User: The target is the urease accessory protein UreD from Xanthomonadales: MIESDAAEARSAHAAGAPGPPPWHASLQLRLGRDGQSCTRLVHNHHRGPLRVQRVLYPEGPDLAHVLLLHPPGGIAGGDQKVAAGACLEWLPQEAILFDGADASQHMQIDLDATATLFGWDIVQLGRIAAGEQWLRGRWRQRLLLRRDGRERWREVADLTATDRLRDSPLGLGGHPVMATAWAAAPSMPAQQAELVEALRERATQFALPCGISWLPAPTELLLIRALGPSGELVRALLEGLWDALRPTLIGRDAHRPRIWDT

The starting nanobody, numbered sequentially along its chain, is: QVQLQESGGGLVQAGGSLRLSCAASGSTGGFIFMGWYRQAPGKQREFVAISIGLIMALAGSVKGRFTISRDNAKNTVYLQMNSLEPEDTAVYYCNVNAGAKDYWGQGTQVTVSA

Co-folded model of the target and the binder:
Amino acid sequence: MIESDAAEARSAHAAGAPGPPPWHASLQLRLGRDGQSCTRLVHNHHRGPLRVQRVLYPEGPDLAHVLLLHPPGGIAGGDQKVAAGACLEWLPQEAILFDGADASQHMQIDLDATATLFGWDIVQLGRIAAGEQWLRGRWRQRLLLRRDGRERWREVADLTATDRLRDSPLGLGGHPVMATAWAAAPSMPAQQAELVEALRERATQFALPCGISWLPAPTELLLIRALGPSGELVRALLEGLWDALRPTLIGRDAHRPRIWDT
Amino acid sequence: QVQLQESGGGLVQAGGSLRLSCAASGSTGGFIFMGWYRQAPGKQREFVAISIGLIMALAGSVKGRFTISRDNAKNTVYLQMNSLEPEDTAVYYCNVNAGAKDYWGQGTQVTVSA
């Protein structure tokens, strides 16, 4: 079991600015196993609107699905600790950046030596279904992944709405939706080549730009990046990869939570 | 088909700096991952740095010393290597992922003498 410290929210934005007022949120989660090999949410603390909606065990006691309420825009932070033998699937819905939004996201995930993670982050630039484009604003992201106290992966992103990276082939290629997914498990180094090939084959069924790579020791991380025209299509791709990945990661077939259908 | 042009390796004394570059060209509509790996003699290839569209990522072992950057107009990614140590001696490979395939450069030797 790994304990987490509270993440401190960033300072509030200047008073009187046009548009929605800034908000701050933080979320602290610990997942551990009891003596019966049951994965449980053993610590759940939030500040502001980013919070756990519920914890579900649709596939038995070894795996918890943590469902989140995620507000649009603002500053969000989170610390997740995953204890020995526990498995976290972090599968939030799309974060939609409204036009004019300034958003910052911070996540730290601490894995014990034998813990398993699969997670994703889907960001949609603008309320696309409403015909909105994201023409003003800034999006910043930091993610820190540690295993057994050692840093394994760090992401930093900083995008202004006018940045030419949005149209660049090295950036978003004109796509308004981007996603990154991560998988890490003790079993993966031995199986990574076969797994990457299987995931690449599965990804061809979705007709979206998608890259899948294994980052070898000491990082030991499966990395997935997808781009697309809508959050729905990108999420469908990630769900398809999740279906293919879970038997290898945790020995289970994927089972869509019913709440995704509501 | 993707073609990669690497440059910038060489011999440098400990504490010194080098800048590697990798220019990618090809027929398709984008590069999903573009970055750097290295392989020291007798060791497995390891991740160093990667550009993932908007996201820049570095291996923990080079944090604070290496920086990845890019020039979008030239489809080029750079690895700035500062405070080099003898342990950084390796062949550095550019890697580009353009969907279902990885493409690898020929590699460039970096040698850091004590």

How does it sit?

Reply: CDR1 residues I32 and F33 lie against the target strands carrying G211 and R225. CDR2 covers target W153, with binder M56 pairing backbones with target V156. In CDR3, D102 forms a salt bridge with target R200. All structures and effects here are computed predictions, not measurements.

User: Does the first trial, I52E, hurt binding?

Reply: Yes, predicted binding falls sharply. In CDR2, I52 packs against target W153, L223 and R225. Glutamate forms a salt bridge with R225 but leaves the other two, so charge pairing seems a poor substitute for hydrophobic cover.

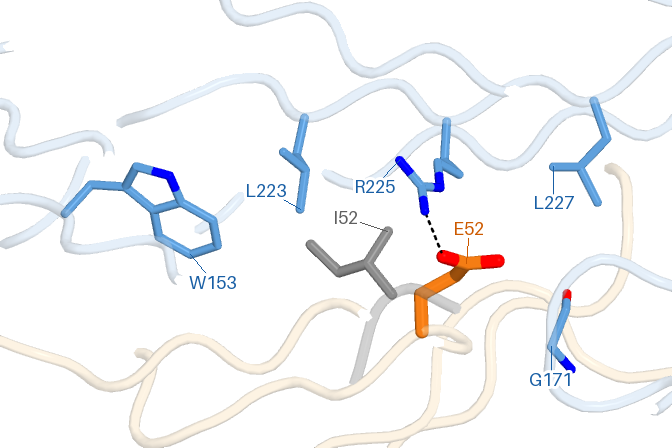
I52E near target W153, L223 and R225, with the old side chain gray, the new one orange and the target blue. Only one of the repeated predictions is pictured each time, with dashes for its possible hydrogen bonds; the text goes by what most predictions agree on, which may be fewer bonds.

User: True or false: I52F/A98T strengthens binding.

Reply: True, predicted binding improves, and this becomes the running best. F52 keeps the isoleucine's packing partners and adds target T180. Position 98 in CDR3 has no lasting contact either way, so the ring is the likelier cause, though it isn't tested alone.

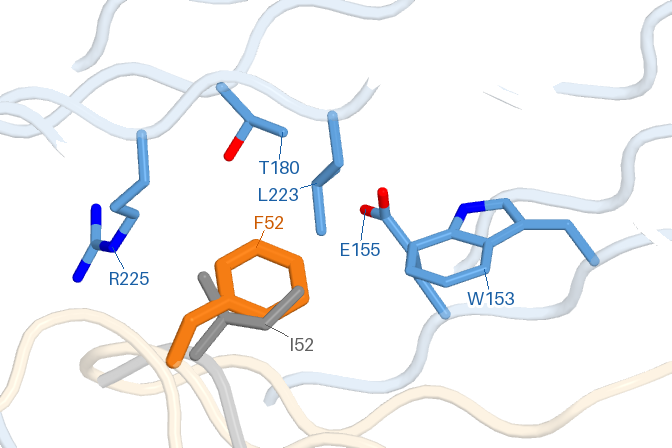
I52F with target W153, T180, L223 and R225.

User: Before I order G99R, does it hurt binding?

Reply: Yes, modelled binding suffers. G99 in CDR3 only grazes target R200, C210 and G211. Arginine adds a hydrogen bond to the backbone of target L208, so the contacts don't explain the decline.

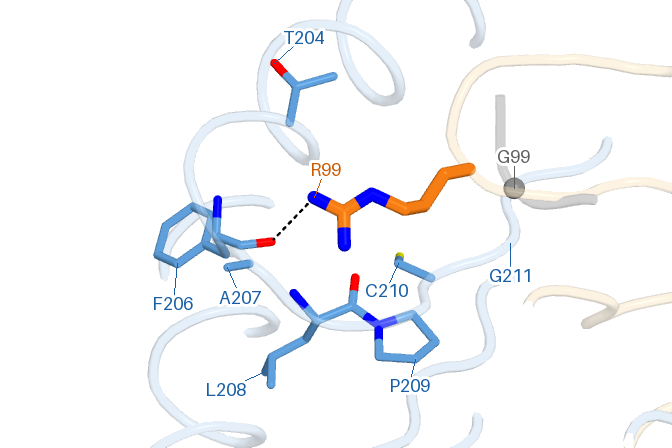
G99R with target L208, C210 and G211.

User: Does G53Y/A57R hurt?

Reply: Yes, heavily, in the prediction. Both sit in CDR2. Y53 packs against target L172, M178 and R225, where glycine made only glancing contact. R57 keeps the alanine's contact with target W153 and pairs with E151, but approaches the positive R154. Crowding or repulsion could be responsible.

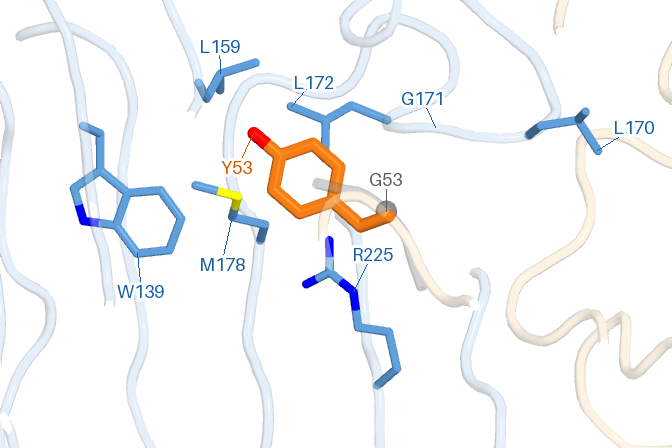
G53Y with target L172, M178 and R225.

User: True or false: L54G/D102E strengthens binding.

Reply: True, computed binding improves, and both edits join the running best. Glycine gives up the CDR2 leucine's packing against target W139, L159, L172 and M178, while neighbouring G53 gains a backbone hydrogen bond to target R225. E102 keeps the salt bridge to target R200. The loop may settle better without leucine, but this trial can't separate the edits.

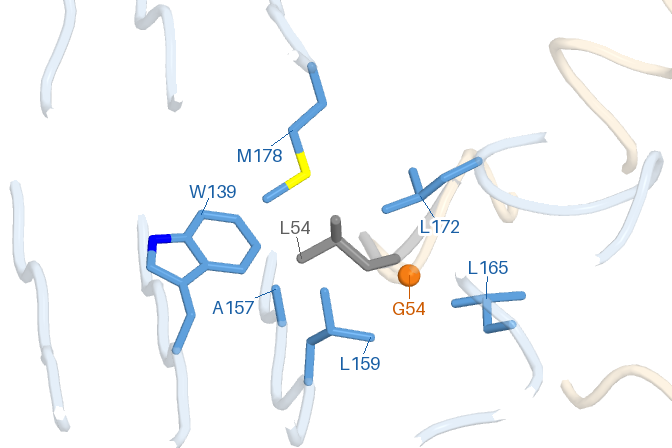
L54G with target W139, L159, L172 and M178.

User: Before I order G99R on this new background, does it hurt?

Reply: Yes, predicted binding drops again. Arginine makes the same bond to target L208, and binder A57 loses contact with target E155. Perhaps the loop needs glycine's flexibility here.

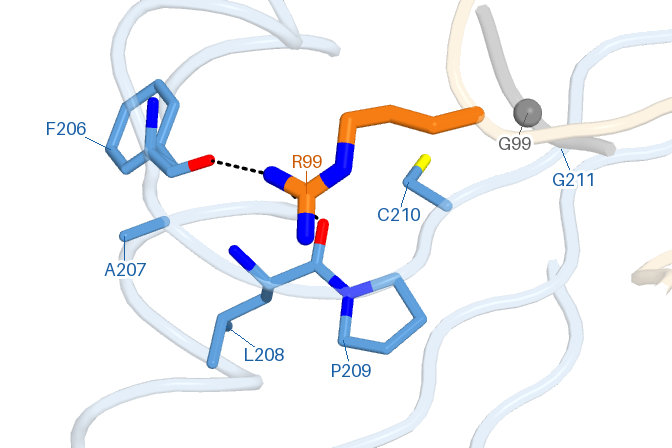
G99R with target L208, P209 and C210.

User: Does I50A/F52E hurt?

Reply: Yes, the predicted loss is large. Alanine removes the contact between CDR2 position 50 and target W153, while E52 touches only target R225, giving up W153, T180 and L223. Stripping this hydrophobic patch probably does the damage, consistent with I52E.

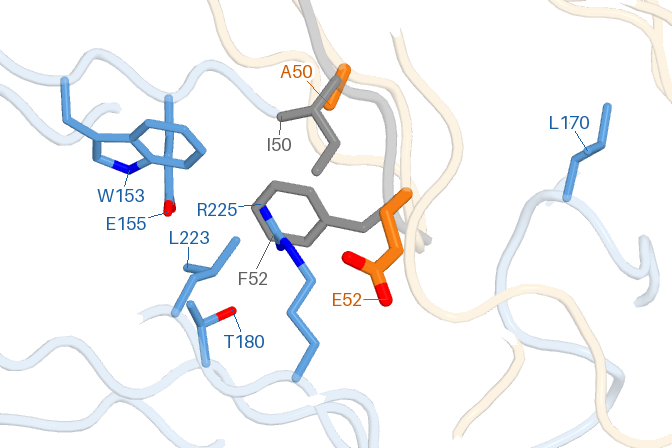
I50A/F52E with target W153, T180, L223 and R225.

User: True or false: I32N/M56W strengthens binding.

Reply: False; modelled binding weakens. N32 loses the isoleucine's packing against target P209 and R225, though it gains a backbone hydrogen bond to R225. W56 keeps the backbone pairing with target V156 and adds packing on V156 and A157. Binder G53 also loses its bond to R225. Either edit could be at fault.

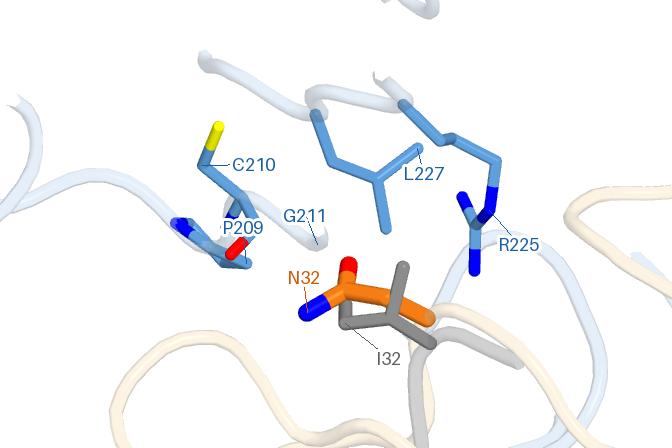
I32N with target P209, C210, G211 and R225.

User: Before I order G30D, does it hurt?

Reply: No, it is essentially neutral in the prediction, and isn't carried forward. G30 in CDR1 brushes target P169, and aspartate only skims that residue and others such as H175, suggesting a peripheral position.

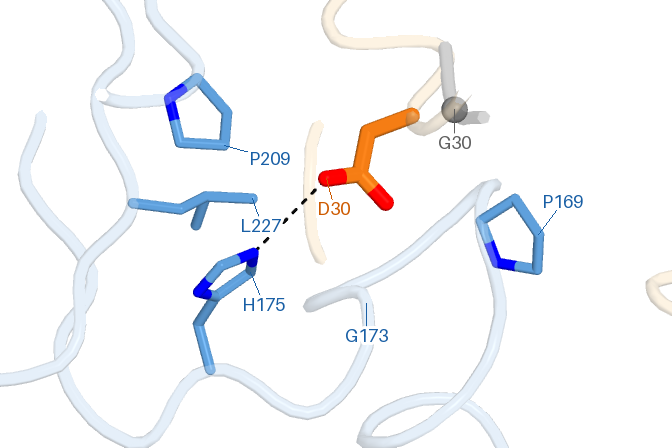
G30D with target P169, G173 and H175.

User: Does I32Y/G99P hurt?

Reply: Yes, predicted binding is far weaker. Y32 keeps target P209 but loses C210, G211 and R225, while P99, like glycine, hardly meets the target. Tyrosine may fit poorly, or proline may distort CDR3.

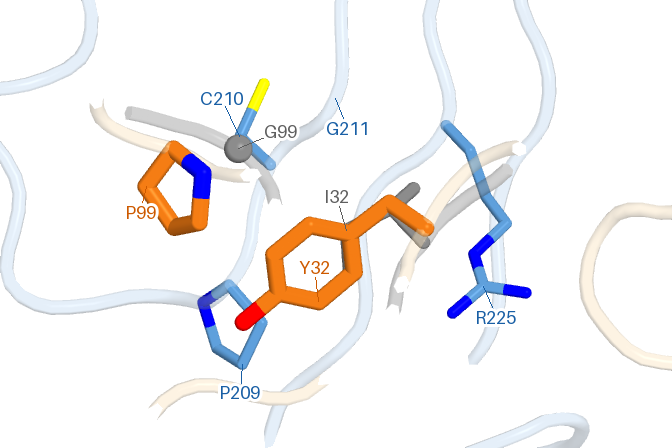
I32Y/G99P with target P209, C210, G211 and R225.

User: True or false: G54L strengthens binding.

Reply: False; computed binding declines. Leucine regains its packing against target W139, L159, L172 and M178, but binder G53 loses its bond to target R225. This isolates position 54: glycine is favored over leucine, possibly because backbone placement matters more than the extra packing.

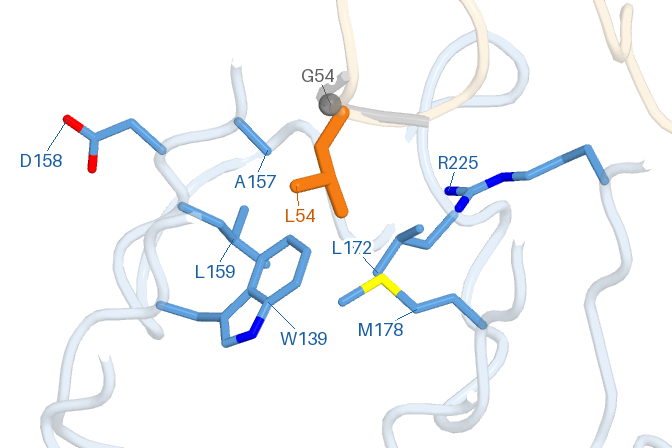
G54L with target W139, L159, L172 and M178.

User: Before I order F31I/F52H, does it hurt?

Reply: No, predicted binding is about the same, and the running best stands. I31 in CDR1 still packs against target L170 but drops the backbone bond to P169. H52 keeps target T180 and R225 while losing W153 and L223. Binder I50 picks up L223, which may compensate.

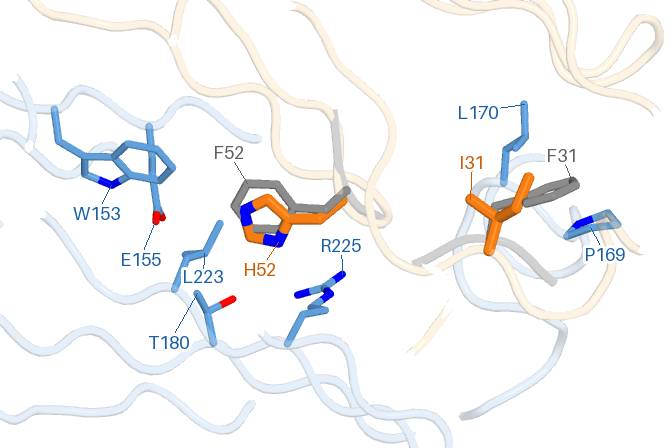
F31I/F52H with target P169, L170, T180 and R225.

User: Does F52L/G54S hurt?

Reply: No, modelled binding is essentially unchanged, and neither edit is kept. L52 holds target L223 and R225 but loses W153 and T180. Both S54 and the L52 backbone hydrogen-bond to R225, perhaps replacing the bond that binder G53 loses.

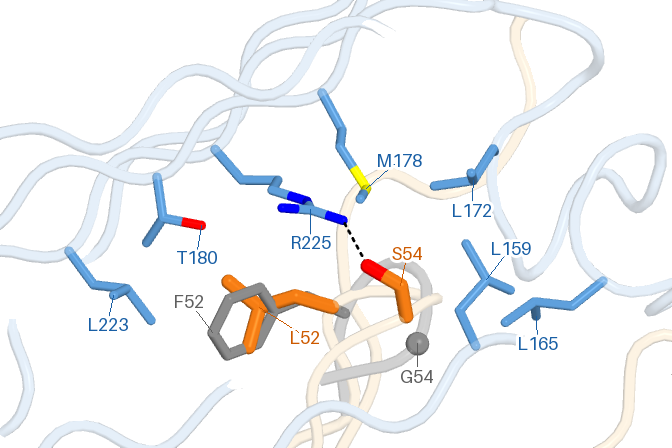
F52L/G54S with target T180, L223 and R225.

User: True or false: L58D strengthens binding.

Reply: True, predicted binding improves, giving a new running best. L58 in CDR2 scarcely reaches target R154, whereas aspartate forms both a salt bridge and a backbone hydrogen bond with it. Framework F47 also gains a backbone bond to target A217. Unlike at 52, the acid sacrifices no packing of its own, which may be why it pays.

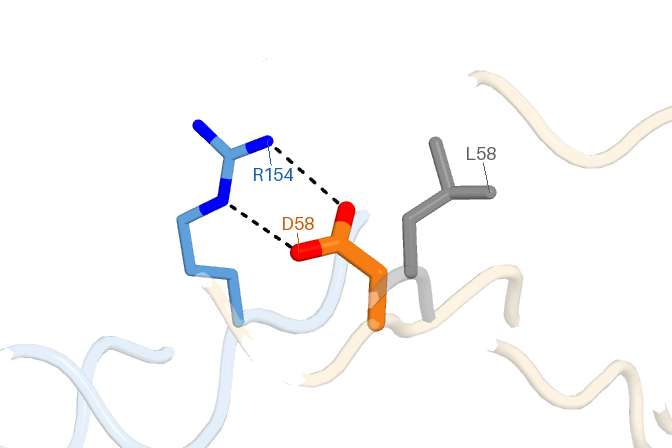
L58D with target R154.

User: Before I order G53P/E102K, does it hurt?

Reply: Yes, computed binding suffers badly. P53 keeps the backbone bond to target R225 and adds contact with G171, but K102 loses the salt bridge to target R200. Charge reversal is a plausible cause, though proline may also strain CDR2.

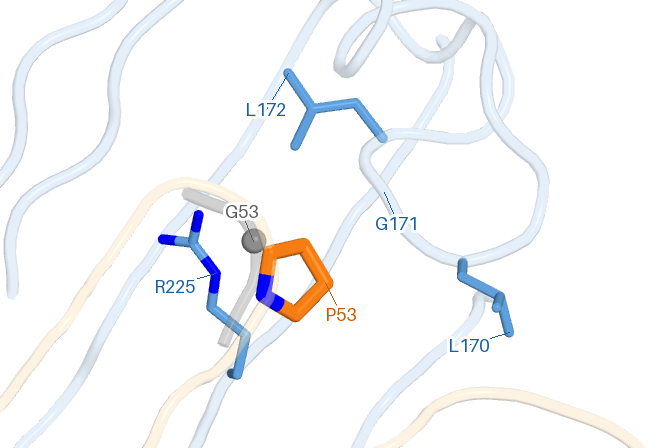
G53P with target G171 and R225.

User: Does I50S/F52W hurt?

Reply: Yes, predicted binding is much weaker. S50 gives up packing against target W153 and L223. W52 leaves both too, keeping R225 and shifting toward M178 and L227, while binder F33 loses target G211, I212 and S213. A polar residue beside an oversized ring may unseat this patch.

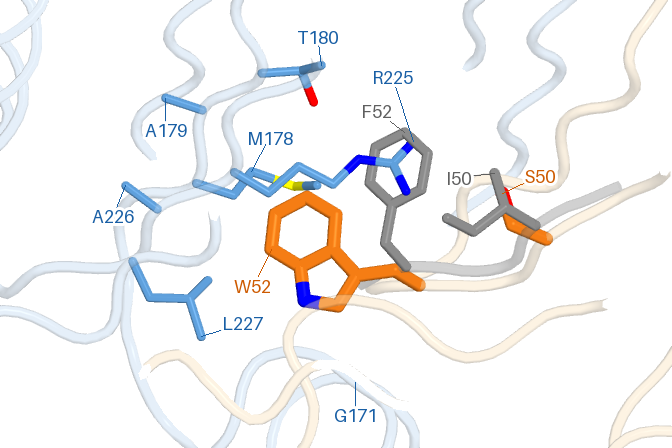
I50S/F52W with target M178, R225 and L227.

User: Which design is best overall?

Reply: The one carrying I52F/L54G/L58D/A98T/D102E, predicted to bind far better than the start, with a confidently modelled interface: QVQLQESGGGLVQAGGSLRLSCAASGSTGGFIFMGWYRQAPGKQREFVAISFGGIMADAGSVKGRFTISRDNAKNTVYLQMNSLEPEDTAVYYCNVNTGAKEYWGQGTQVTVSA

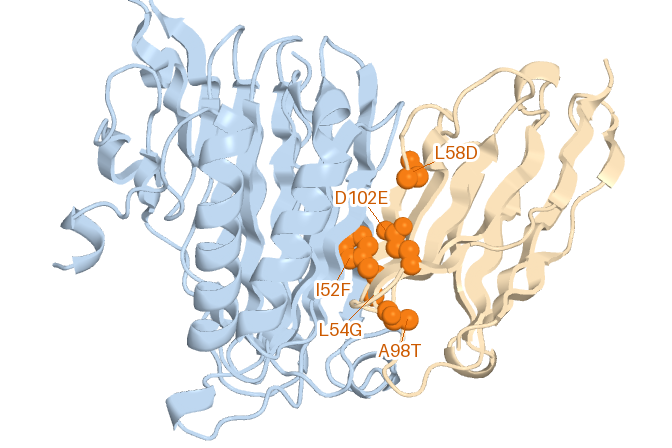
The final complex, with the target pale blue, the binder pale orange and changed side chains as orange spheres.

User: What does this target want from a binder?

Reply: The predictions favor hydrophobic cover over target W153, L223 and R225, supplied by binder I50 and F52, with I32 and F33 alongside at target G211. Leucine or histidine at 52 is tolerated in the pairs tried. They favor acids at binder 58 and 102, facing target R154 and R200, glycine or perhaps serine at 54, and glycine retained at 53 and 99.

They disfavor glutamate at 52, leucine at 54 and arginine at 99. On the less certain evidence of paired edits, also avoid shrinking 50, replacing I32, tryptophan at 52, arginine at 57 and lysine at 102.